Lecture Notes: A Nanobody on a Galectin Surface

One tryptophan, held in a loop, is the most distinctive feature of this site on a galectin from the mussel Dreissena polymorpha. Galectins are best known as proteins that bind galactose-containing sugars. The binder is a nanobody, and its three variable loops (CDRs) supply most of the contacts. Everything here is computed, not measured: each effect comes from comparing how a structure prediction model scores the interfaces.

Target sequence: MATVATYPPTPFIYNMGSIYKGKTIFISGFIPPNADRFNVNFESKPWGPDIAFHCDFRVNQNVIVLNSFANNAWGTEERVTKDFPLKPKDFFEMTIRVEKDGFKVSVNNNCHLHYNHRMKPLSQFTHLRIDGSVIIKKVRHQ
Starting nanobody sequence: QVQLVESGGGLVQAGGSLRLSCAASGSNIGYYRTGWYRQAPGKQRELVAAISEFGGTDYADSVKGRFTLSRDNAKNTVYLQMNSLKPEDTAVYYCNVRGGGNYWGQGTQVTVSS

This is the structural model for those sequences.
């Protein structure tokens, strides 16, 4: 497991190589006071246009909004409202794993969401982007 | 639906400056990622500068320190200030917005002579 960055600024954009079943991203960070939202994306190129996985943590609304961007459009949103795992002024540990059928996100070894793959082949997505109201402490991947 | 109109291109001598504008209509660009791309003859379109929906900016290595992207939400306009221009900056410059869809302007020509 290699550390990609320590305390990088946002927007954080990183060429992690093609995603594949079993790829795992680890993100630790801090939610600033008065945070509204931040997102974690797997994108086809720096700054898109295509987004395999858009995971938007709306801290000010206690909801996770999930989507993909393909064919010049957003798809249908999926919303996860139960047991929102992040609070302002708190540290967090997040794991995102690419599984056979979708993406799995765990926060603080607890929250579980699953987002089915909408776009294939997965290999076309090479870039991680993290942006918004978040202080990134460390990003690692394997 | 978003429409984008670029302006401010032209012919300039090396070392000179230009300011490109991208005026948007049909949607409020302050909520969306916007960017400038360029395409020189015989080359692929490349990202020059981007500003996220959160206001953070990123620049291609070839333009860092010389180009500055800014956004004026009241005028629904994105700017690219290009200083210390070089002949290799010669290209058609395109504005891009990703909102409900992915929108492009028609481009504005920038030509830098020696």
């Amino acid at each position: 497991m290699a550390t990609v960055a320590t305390y990088p600024p946002t927007p954080f954009i990183y060429n992690m190589g093609s995603i594949y079943k079993g790829k795992t991203i680890f993100i630790s960070g801090f939610i600033p006071p008065n945070a509204d939202r931040f997102n974690v994306n797997f994108e086809s190129k720096p700054w898109g246009p295509d987004i395999a996985f858009h995971c938007d943590f709306r801290v000010n609304q206690n909801v996770i909004v999930l989507n993909s961007f393909a064919n010049n459009a957003w798809g249908t949103e999926e919303r996860v409202t139960k047991d929102f795992p992040l609070k302002p002024k708190d540290f967090f540990e997040m794991t995102i794993r690419v599984e056979k059928d979708g993406f799995k996100v765990s926060v603080n070894n607890n929250c579980h969401l699953h987002y089915n793959h909408r776009m294939k082949p997965l290999s076309q997505f090479t870039h991680l982007r993290i942006d918004g109201s978040v202080i990134i402490k460390k990003v690692r991947h394997q | 639906q978003v429409q984008l109109v670029e302006s401010g291109g032209g012919l300039v001598q090396a070392g000179g400056s230009l300011r490109l504008s991208c005026a948007a209509s049909g949607s409020n660009i302050g909520y969306y990622r916007t960017g400038w791309y360029r395409q020189a003859p015989g080359k692929q379109r490349e990202l020059v500068a981007a500003i996220s929906e959160f206001g953070g900016t990123d620049y291609a290595d070839s333009v860092k320190g010389r180009f500055t992207l800014s956004r004026d939400n009241a005028k629904n306009t994105v700017y690219l200030q290009m200083n210390s221009l070089k002949p290799e900056d010669t290209a058609v410059y395109y504005c891009n917005v990703r909102g409900g869809g992915n929108y492009w302007g028609q481009g504005t020509q920038v030509t830098v002579s020696s």

Numbering runs sequentially along each chain. The tryptophan is the target's W47, flanked by P46, G48 and P49. In the starting design, the binder's R33, L47, A50, S52 and D58 all pack on it. Beside it lies a charged patch, the target's R37, R129 and D131, where the binder's E53 forms a salt bridge with R129 and F54 packs on R37, D131 and G132. On the other side, CDR3 reaches the target's F69, N72 and W74. For each mutant, try to guess the outcome from the mutations before reading on.

Mutant 1. The mutations are R98T and G101S, both in CDR3. In the baseline, the side chain of R98 hydrogen-bonds to the backbone of the target's P49 and packs on I51 and F69, though it also sits near the like charge of R129. G101 makes only slight contact with F69 and N72. The mutant ranks far worse, and the baseline stays as it is. The model no longer places the binder with confidence, so there are no new contacts to read. Threonine is probably too short to replace arginine's reach, but the two mutations are not separated.

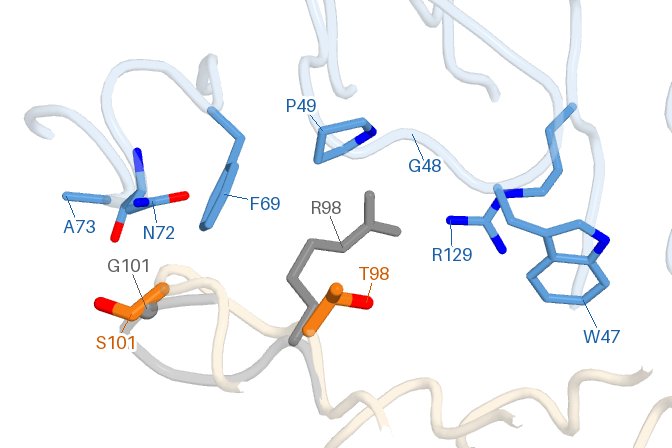
R98T and G101S laid onto the earlier design's pose, with old side chains gray, new ones orange and target residues, including W47, P49, F69 and R129, blue. Each close-up shows one of several predicted models, with close polar atoms joined by dashes; only those that persist from model to model count as bonds in the text.

Mutant 2. The mutation is R33M, in CDR1. R33 packs on the target's W47 and its side chain hydrogen-bonds to that residue's backbone. This mutant is predicted to bind more tightly, and M33 joins the baseline. M33 still packs on W47, while the binder's R98 shifts to hydrogen-bond to the backbone of W47 and pack on P49. A likely reason is that methionine keeps the greasy contact while removing a positive charge from a region that already holds the target's R129.

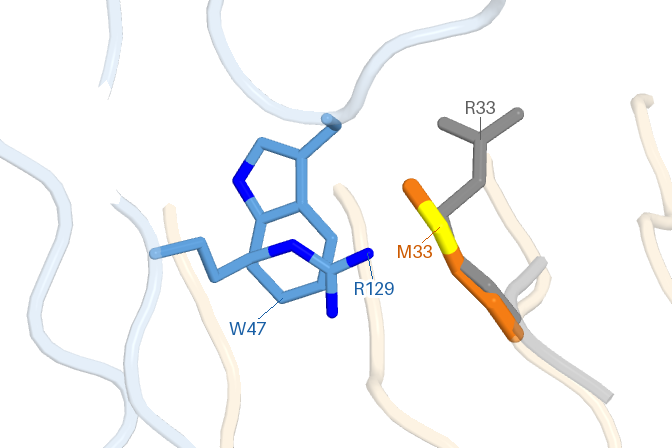
R33M, with the target's W47 and R129.

Mutant 3. Here T57I changes the end of CDR2, where T57 just grazes the target's P11. The mutation is expected to hurt, so T57 stays. I57 grazes P11 in the same way, and the contacts do not explain the drop.

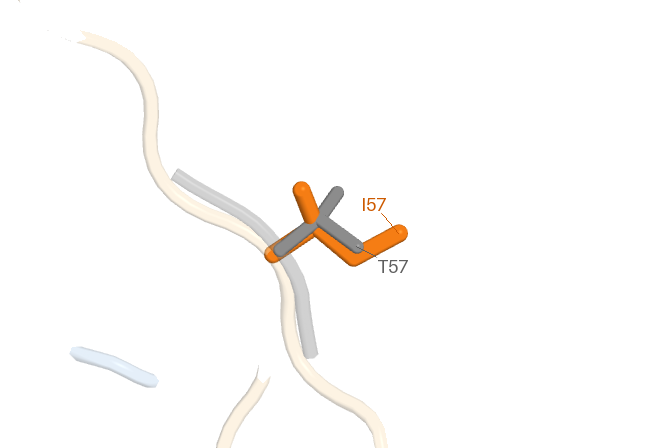
T57I, with no target residue close enough to be drawn.

Mutant 4. Two CDR3 mutations come together, G100D and N102D. G100 lightly touches the target's A73 and W74; N102 packs on F69 and N72 and hydrogen-bonds to N72. Together they are predicted to diminish binding, and neither is kept. D100 touches the same residues as before. D102 keeps its packing, but its hydrogen bond to N72 now runs backbone to backbone. A charged side chain may suit this neutral spot less well than asparagine's amide, though the pair cannot be untangled.

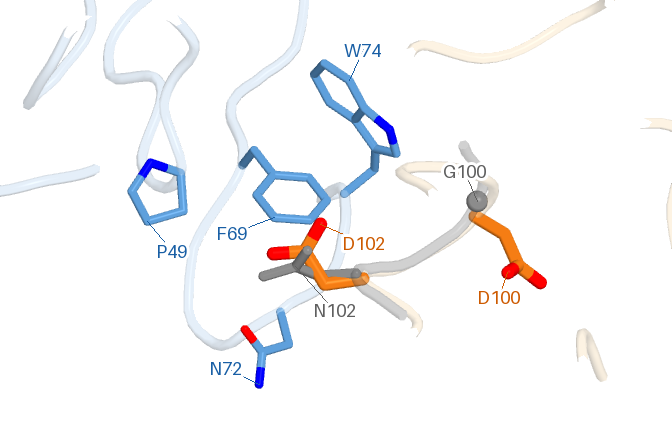
N102D and G100D, with the target's P49, F69, N72 and W74.

Mutant 5. Y31L alters a CDR1 residue that has no steady contact with the target. The mutant ranks about level with the baseline, which is left unchanged. L31 finds no steady contact either, which fits a position with little direct role in the interface.

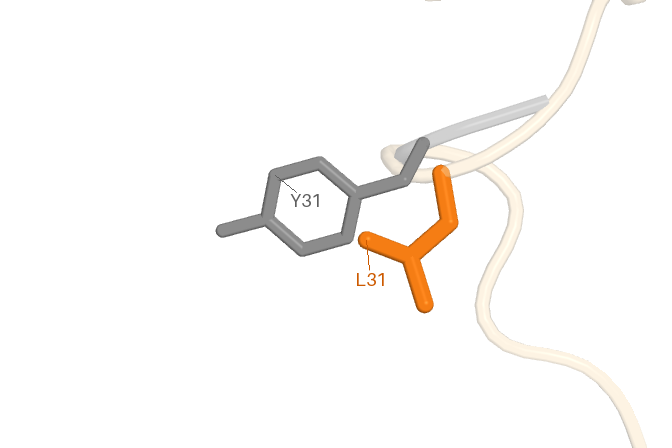
Y31L, with no target residue close enough to be drawn.

Mutant 6. This one combines A50M and D58F in CDR2 with G100T in CDR3. A50 packs on the target's W47; D58 packs on I13 and W47 and hydrogen-bonds to W47; G100 lightly touches A73 and W74. The trio is expected to reduce affinity, and the baseline holds. M50 and T100 keep their predecessors' contacts, and F58 still packs on I13 and W47 but loses the hydrogen bond. That loss is a plausible cause, since phenylalanine's side chain cannot form such a bond, but three mutations share the result.

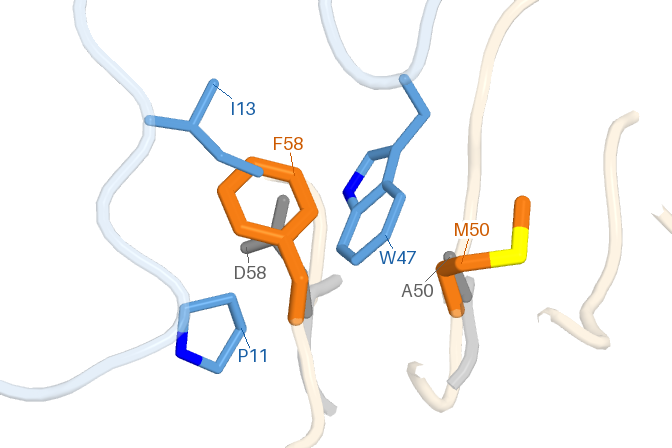
D58F and A50M, with the target's P11, I13 and W47.

Mutant 7. G101R stands alone, replacing a glycine that only brushes the target's F69 and N72. The mutant is predicted to bind far more weakly, and G101 remains. R101 touches the same two residues and A73, all lightly, while the binder's R98 again sits near the like charge of R129. These modest changes do not account for so large a drop.

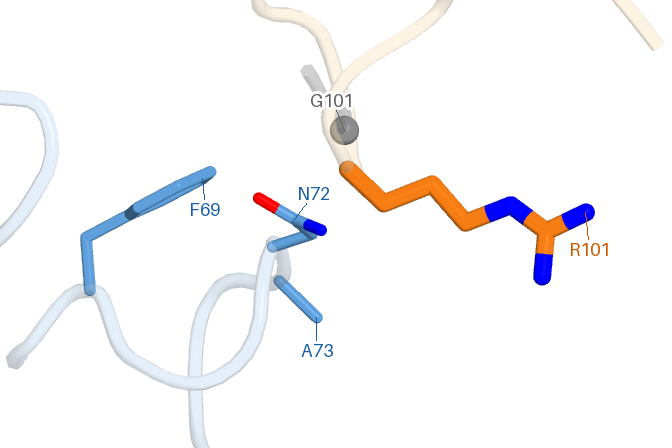
G101R, with the target's F69, N72 and A73.

Mutant 8. D58F appears again, now paired with N102D. D58 packs on the target's I13 and W47 and hydrogen-bonds to W47, while N102 packs on F69 and N72 and hydrogen-bonds to N72. Predicted binding falls sharply, and the baseline stands. F58 packs only on I13, and D102 merely skims F69 and N72, so both hydrogen bonds are gone. Losing polar contacts at two places at once is the likely reason, with no way to divide the blame.

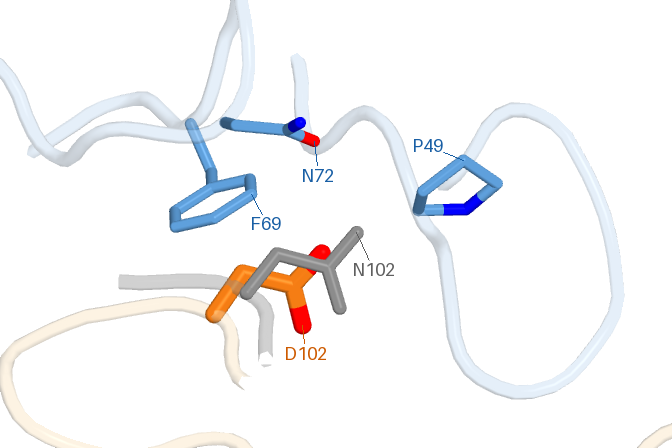
N102D, with the target's P49, F69 and N72.

Mutant 9. Three CDR3 mutations arrive together: G99K, G100D and N102Y. G99 makes a backbone hydrogen bond to the target's W74, G100 lightly touches A73 and W74, and N102 packs on F69 and N72 with a hydrogen bond to N72. The mutant ranks better, and all three mutations enter the baseline. K99 keeps the backbone bond, and D100 lightly touches F69 and N72 as well. Y102 packs on P49 and F69, makes a backbone hydrogen bond to N72, and its side chain hydrogen-bonds to the backbone of W47. R98 gives up its own bond to W47 and its packing on P49. Tyrosine, both aromatic and polar, plausibly suits this mixed surface, but the gain belongs to the trio.

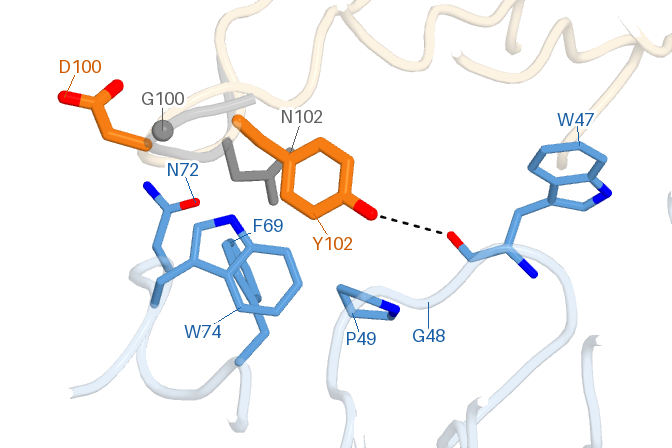
N102Y and G100D, with the target's W47, G48, P49, F69, N72 and W74.

Mutant 10. I51F in CDR2 is joined by D100I in CDR3. I51 lightly touches the target's W47, and D100 lightly touches F69, N72, A73 and W74. The pair is expected to hurt badly, so both old residues stay. F51 and I100 touch the same target residues as before, and the contacts give no explanation.

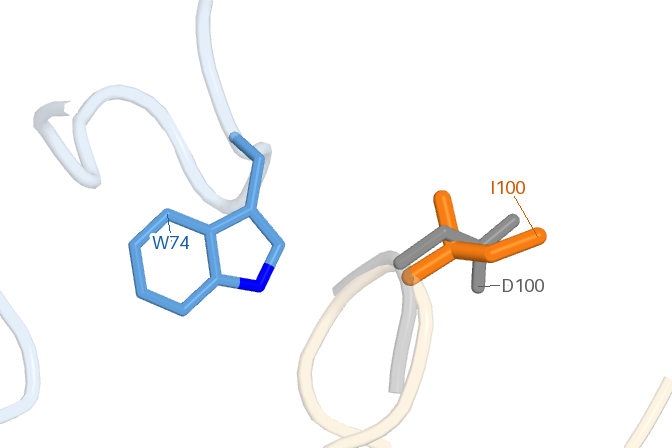
D100I, with the target's W74.

Mutant 11. A50L, S52M and D100E are combined. A50 packs on the target's W47, S52 packs there too and hydrogen-bonds to D131, and D100 makes light CDR3 contacts. The mutant ranks far worse, and nothing is carried forward. The predicted placement is no longer reliable, so new contacts cannot be read. Methionine cannot replace serine's hydrogen bond to D131, which may contribute, though the three mutations are not isolated.

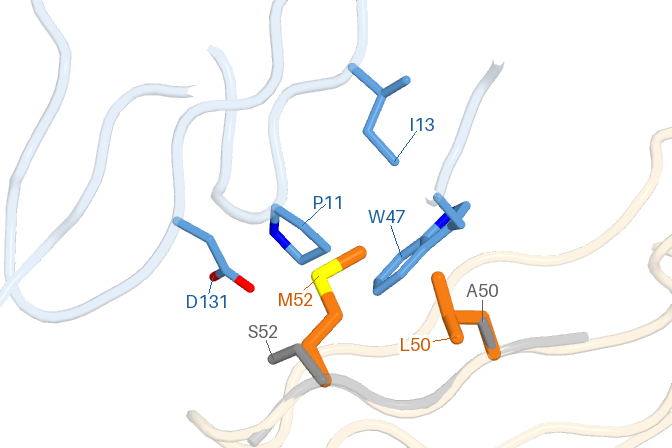
S52M and A50L laid onto the earlier design's pose, with the target's P11, I13, W47 and D131.

Mutant 12. M33E in CDR1 comes with G101R in CDR3. M33 packs on the target's W47, and G101 only grazes F69 and N72. Together they are predicted to boost binding, and both join the baseline. E33 still packs on W47 and adds a salt bridge with R129; R101 packs on N72; Y102 loses its side-chain bond to the backbone of W47. The new pairing of opposite charges is a likely reason, but the credit is shared. G101R alone did badly in an earlier baseline, so its effect seems to depend on its surroundings.

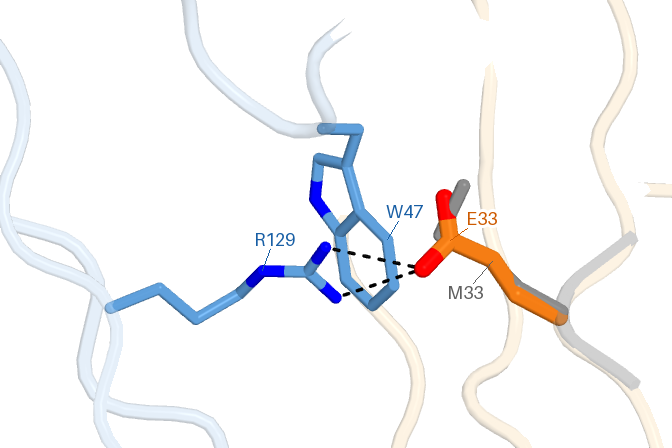
M33E, with the target's W47 and R129.

Mutant 13. F54M tests CDR2 on its own. F54 packs on the target's R37, D131 and G132. The mutation is predicted to weaken binding greatly, and F54 stays. M54 packs on the same three residues, but the neighboring E53 loses its salt bridge with R37. The flat aromatic ring probably fills this spot in a way that a flexible chain does not.

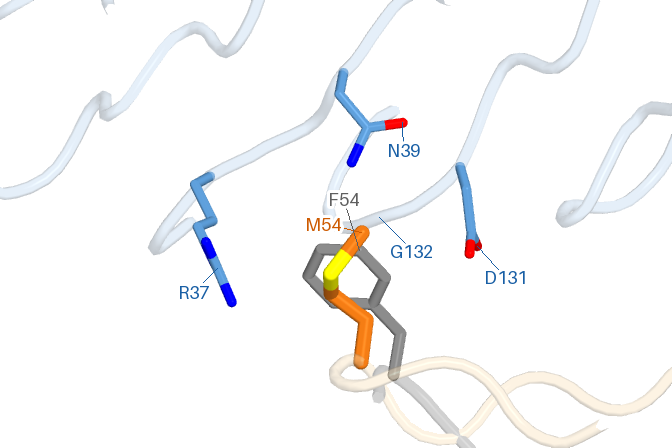
F54M, with the target's R37, N39, D131 and G132.

Mutant 14. Three mutations are made at once: E33D, K99E and Y102L. E33 packs on the target's W47 and pairs with R129, K99 makes a backbone hydrogen bond to W74, and Y102 packs on P49, F69 and N72 with a backbone bond to N72. The result is roughly a tie, and the baseline is kept. D33 retains both contacts, as expected for the same charge. E99 keeps its bond, which comes from the backbone. L102 packs only on F69 but keeps its backbone bond, while R98 regains a hydrogen bond to the backbone of W47 and packs on W74.

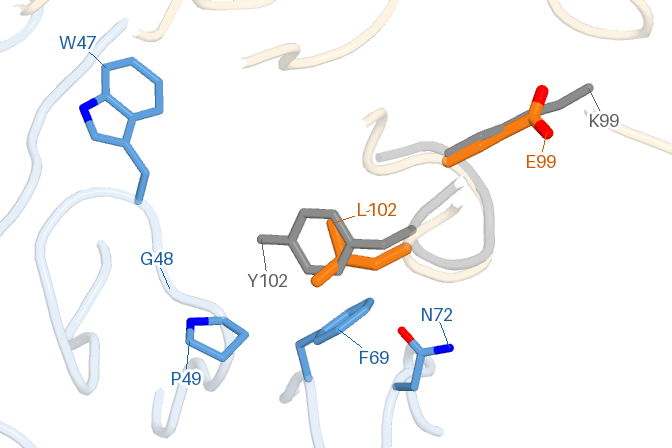
Y102L and K99E, with the target's W47, G48, P49, F69 and N72.

Mutant 15. A50Y is paired with R101K. A50 packs on the target's W47, and R101 packs on N72. The mutant ranks worse, leaving the baseline in place. Both new residues keep those contacts, and Y102 even regains its side-chain bond to the backbone of W47. The contacts do not explain the loss; crowding by the much larger tyrosine is only a possibility.

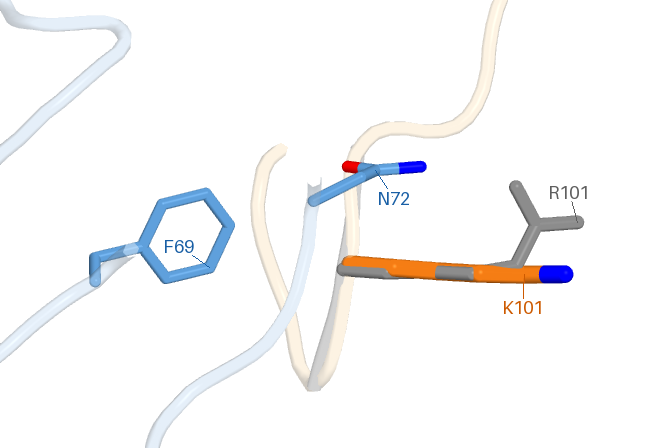
R101K, with the target's F69 and N72.

Mutant 16. E33R and Y102N change CDR1 and CDR3 together. E33 packs on the target's W47 and pairs with R129; Y102 packs on P49, F69 and N72 and makes a backbone bond to N72. Affinity is expected to drop steeply, and neither mutation is kept. R33 packs on W47 and hydrogen-bonds to its backbone, but the salt bridge with R129 is gone, as is the one between E53 and R37. N102 hydrogen-bonds to N72 but no longer packs on P49 or F69. Reversing the charge beside R129 is a likely part of the cause, though the lost aromatic packing may matter too.

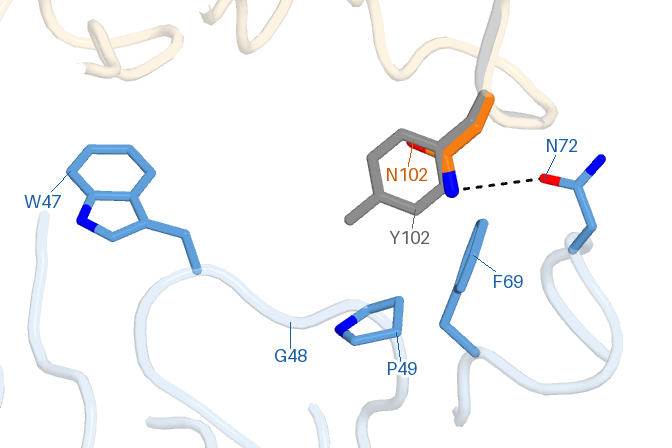
Y102N, with the target's W47, G48, P49, F69 and N72.

Mutant 17. S52N and F54D both fall in CDR2. S52 packs on the target's W47 and hydrogen-bonds to D131, while F54 packs on R37, D131 and G132. The pair ranks far worse, and the baseline is untouched. The model gives no trustworthy placement. Aspartate loses the aromatic ring and would bring a negative charge toward D131, a likely problem, but S52N may share the blame.

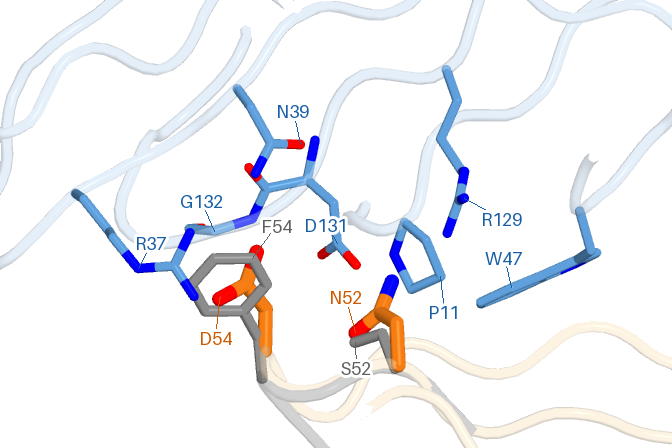
F54D and S52N laid onto the earlier design's pose, with target residues including R37, W47, R129 and D131.

Mutant 18. F54N acts alone, replacing the ring that packs on the target's R37, D131 and G132. It is predicted to diminish binding severely, and F54 is retained. Again the placement cannot be trusted. Asparagine is smaller and polar, and probably cannot fill the space the ring occupies.

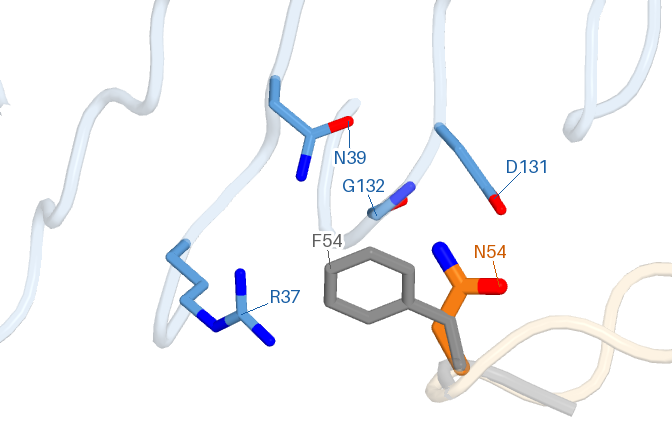
F54N laid onto the earlier design's pose, with the target's R37, N39, D131 and G132.

The best design overall is therefore the baseline set by mutant 12. It carries E33, K99, D100, R101 and Y102, is confidently placed by the model, and ranks far better than the starting design.

Final nanobody sequence: QVQLVESGGGLVQAGGSLRLSCAASGSNIGYYETGWYRQAPGKQRELVAAISEFGGTDYADSVKGRFTLSRDNAKNTVYLQMNSLKPEDTAVYYCNVRKDRYYWGQGTQVTVSS

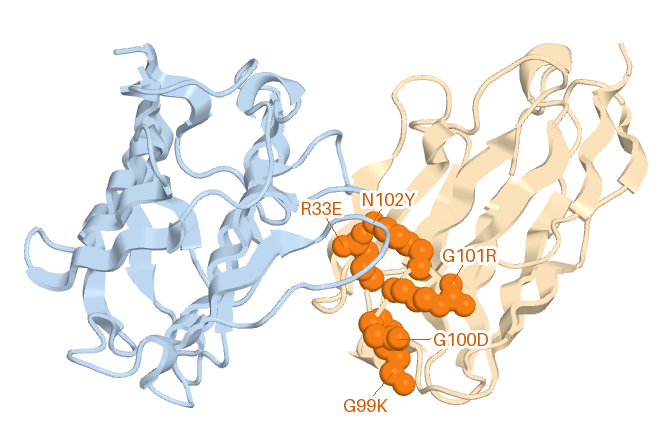
The whole final complex, with the target pale blue, the binder pale orange and the side chains that differ from the start shown as orange spheres.

What does this target want from a binder? The predictions favor a grip on W47 from several sides, with charges matched to the patch next to it. The clearest demand is at position 54, where phenylalanine packs on R37, D131 and G132: methionine and asparagine each do far worse alone. At position 33, methionine beats arginine, and an acid that can pair with R129 looks better still, though glutamate arrived with G101R. Positive charge there is best avoided.

Other lessons are more tentative, because mutations came together. Position 102 seems to favor a side chain that packs on F69; tyrosine does this well and leucine may be tolerated, while aspartate appears only in losing mutants. Keeping S52 and D58, with their hydrogen bonds to D131 and W47, looks prudent, as does keeping A50 small and R98 long and basic. At position 99 the useful contact comes from the backbone, so the side chain may be freer to vary. Positions 100 and 101 depend on context: D100 and R101 each appear in both losing and winning mutants, so they are best judged with their neighbors in place.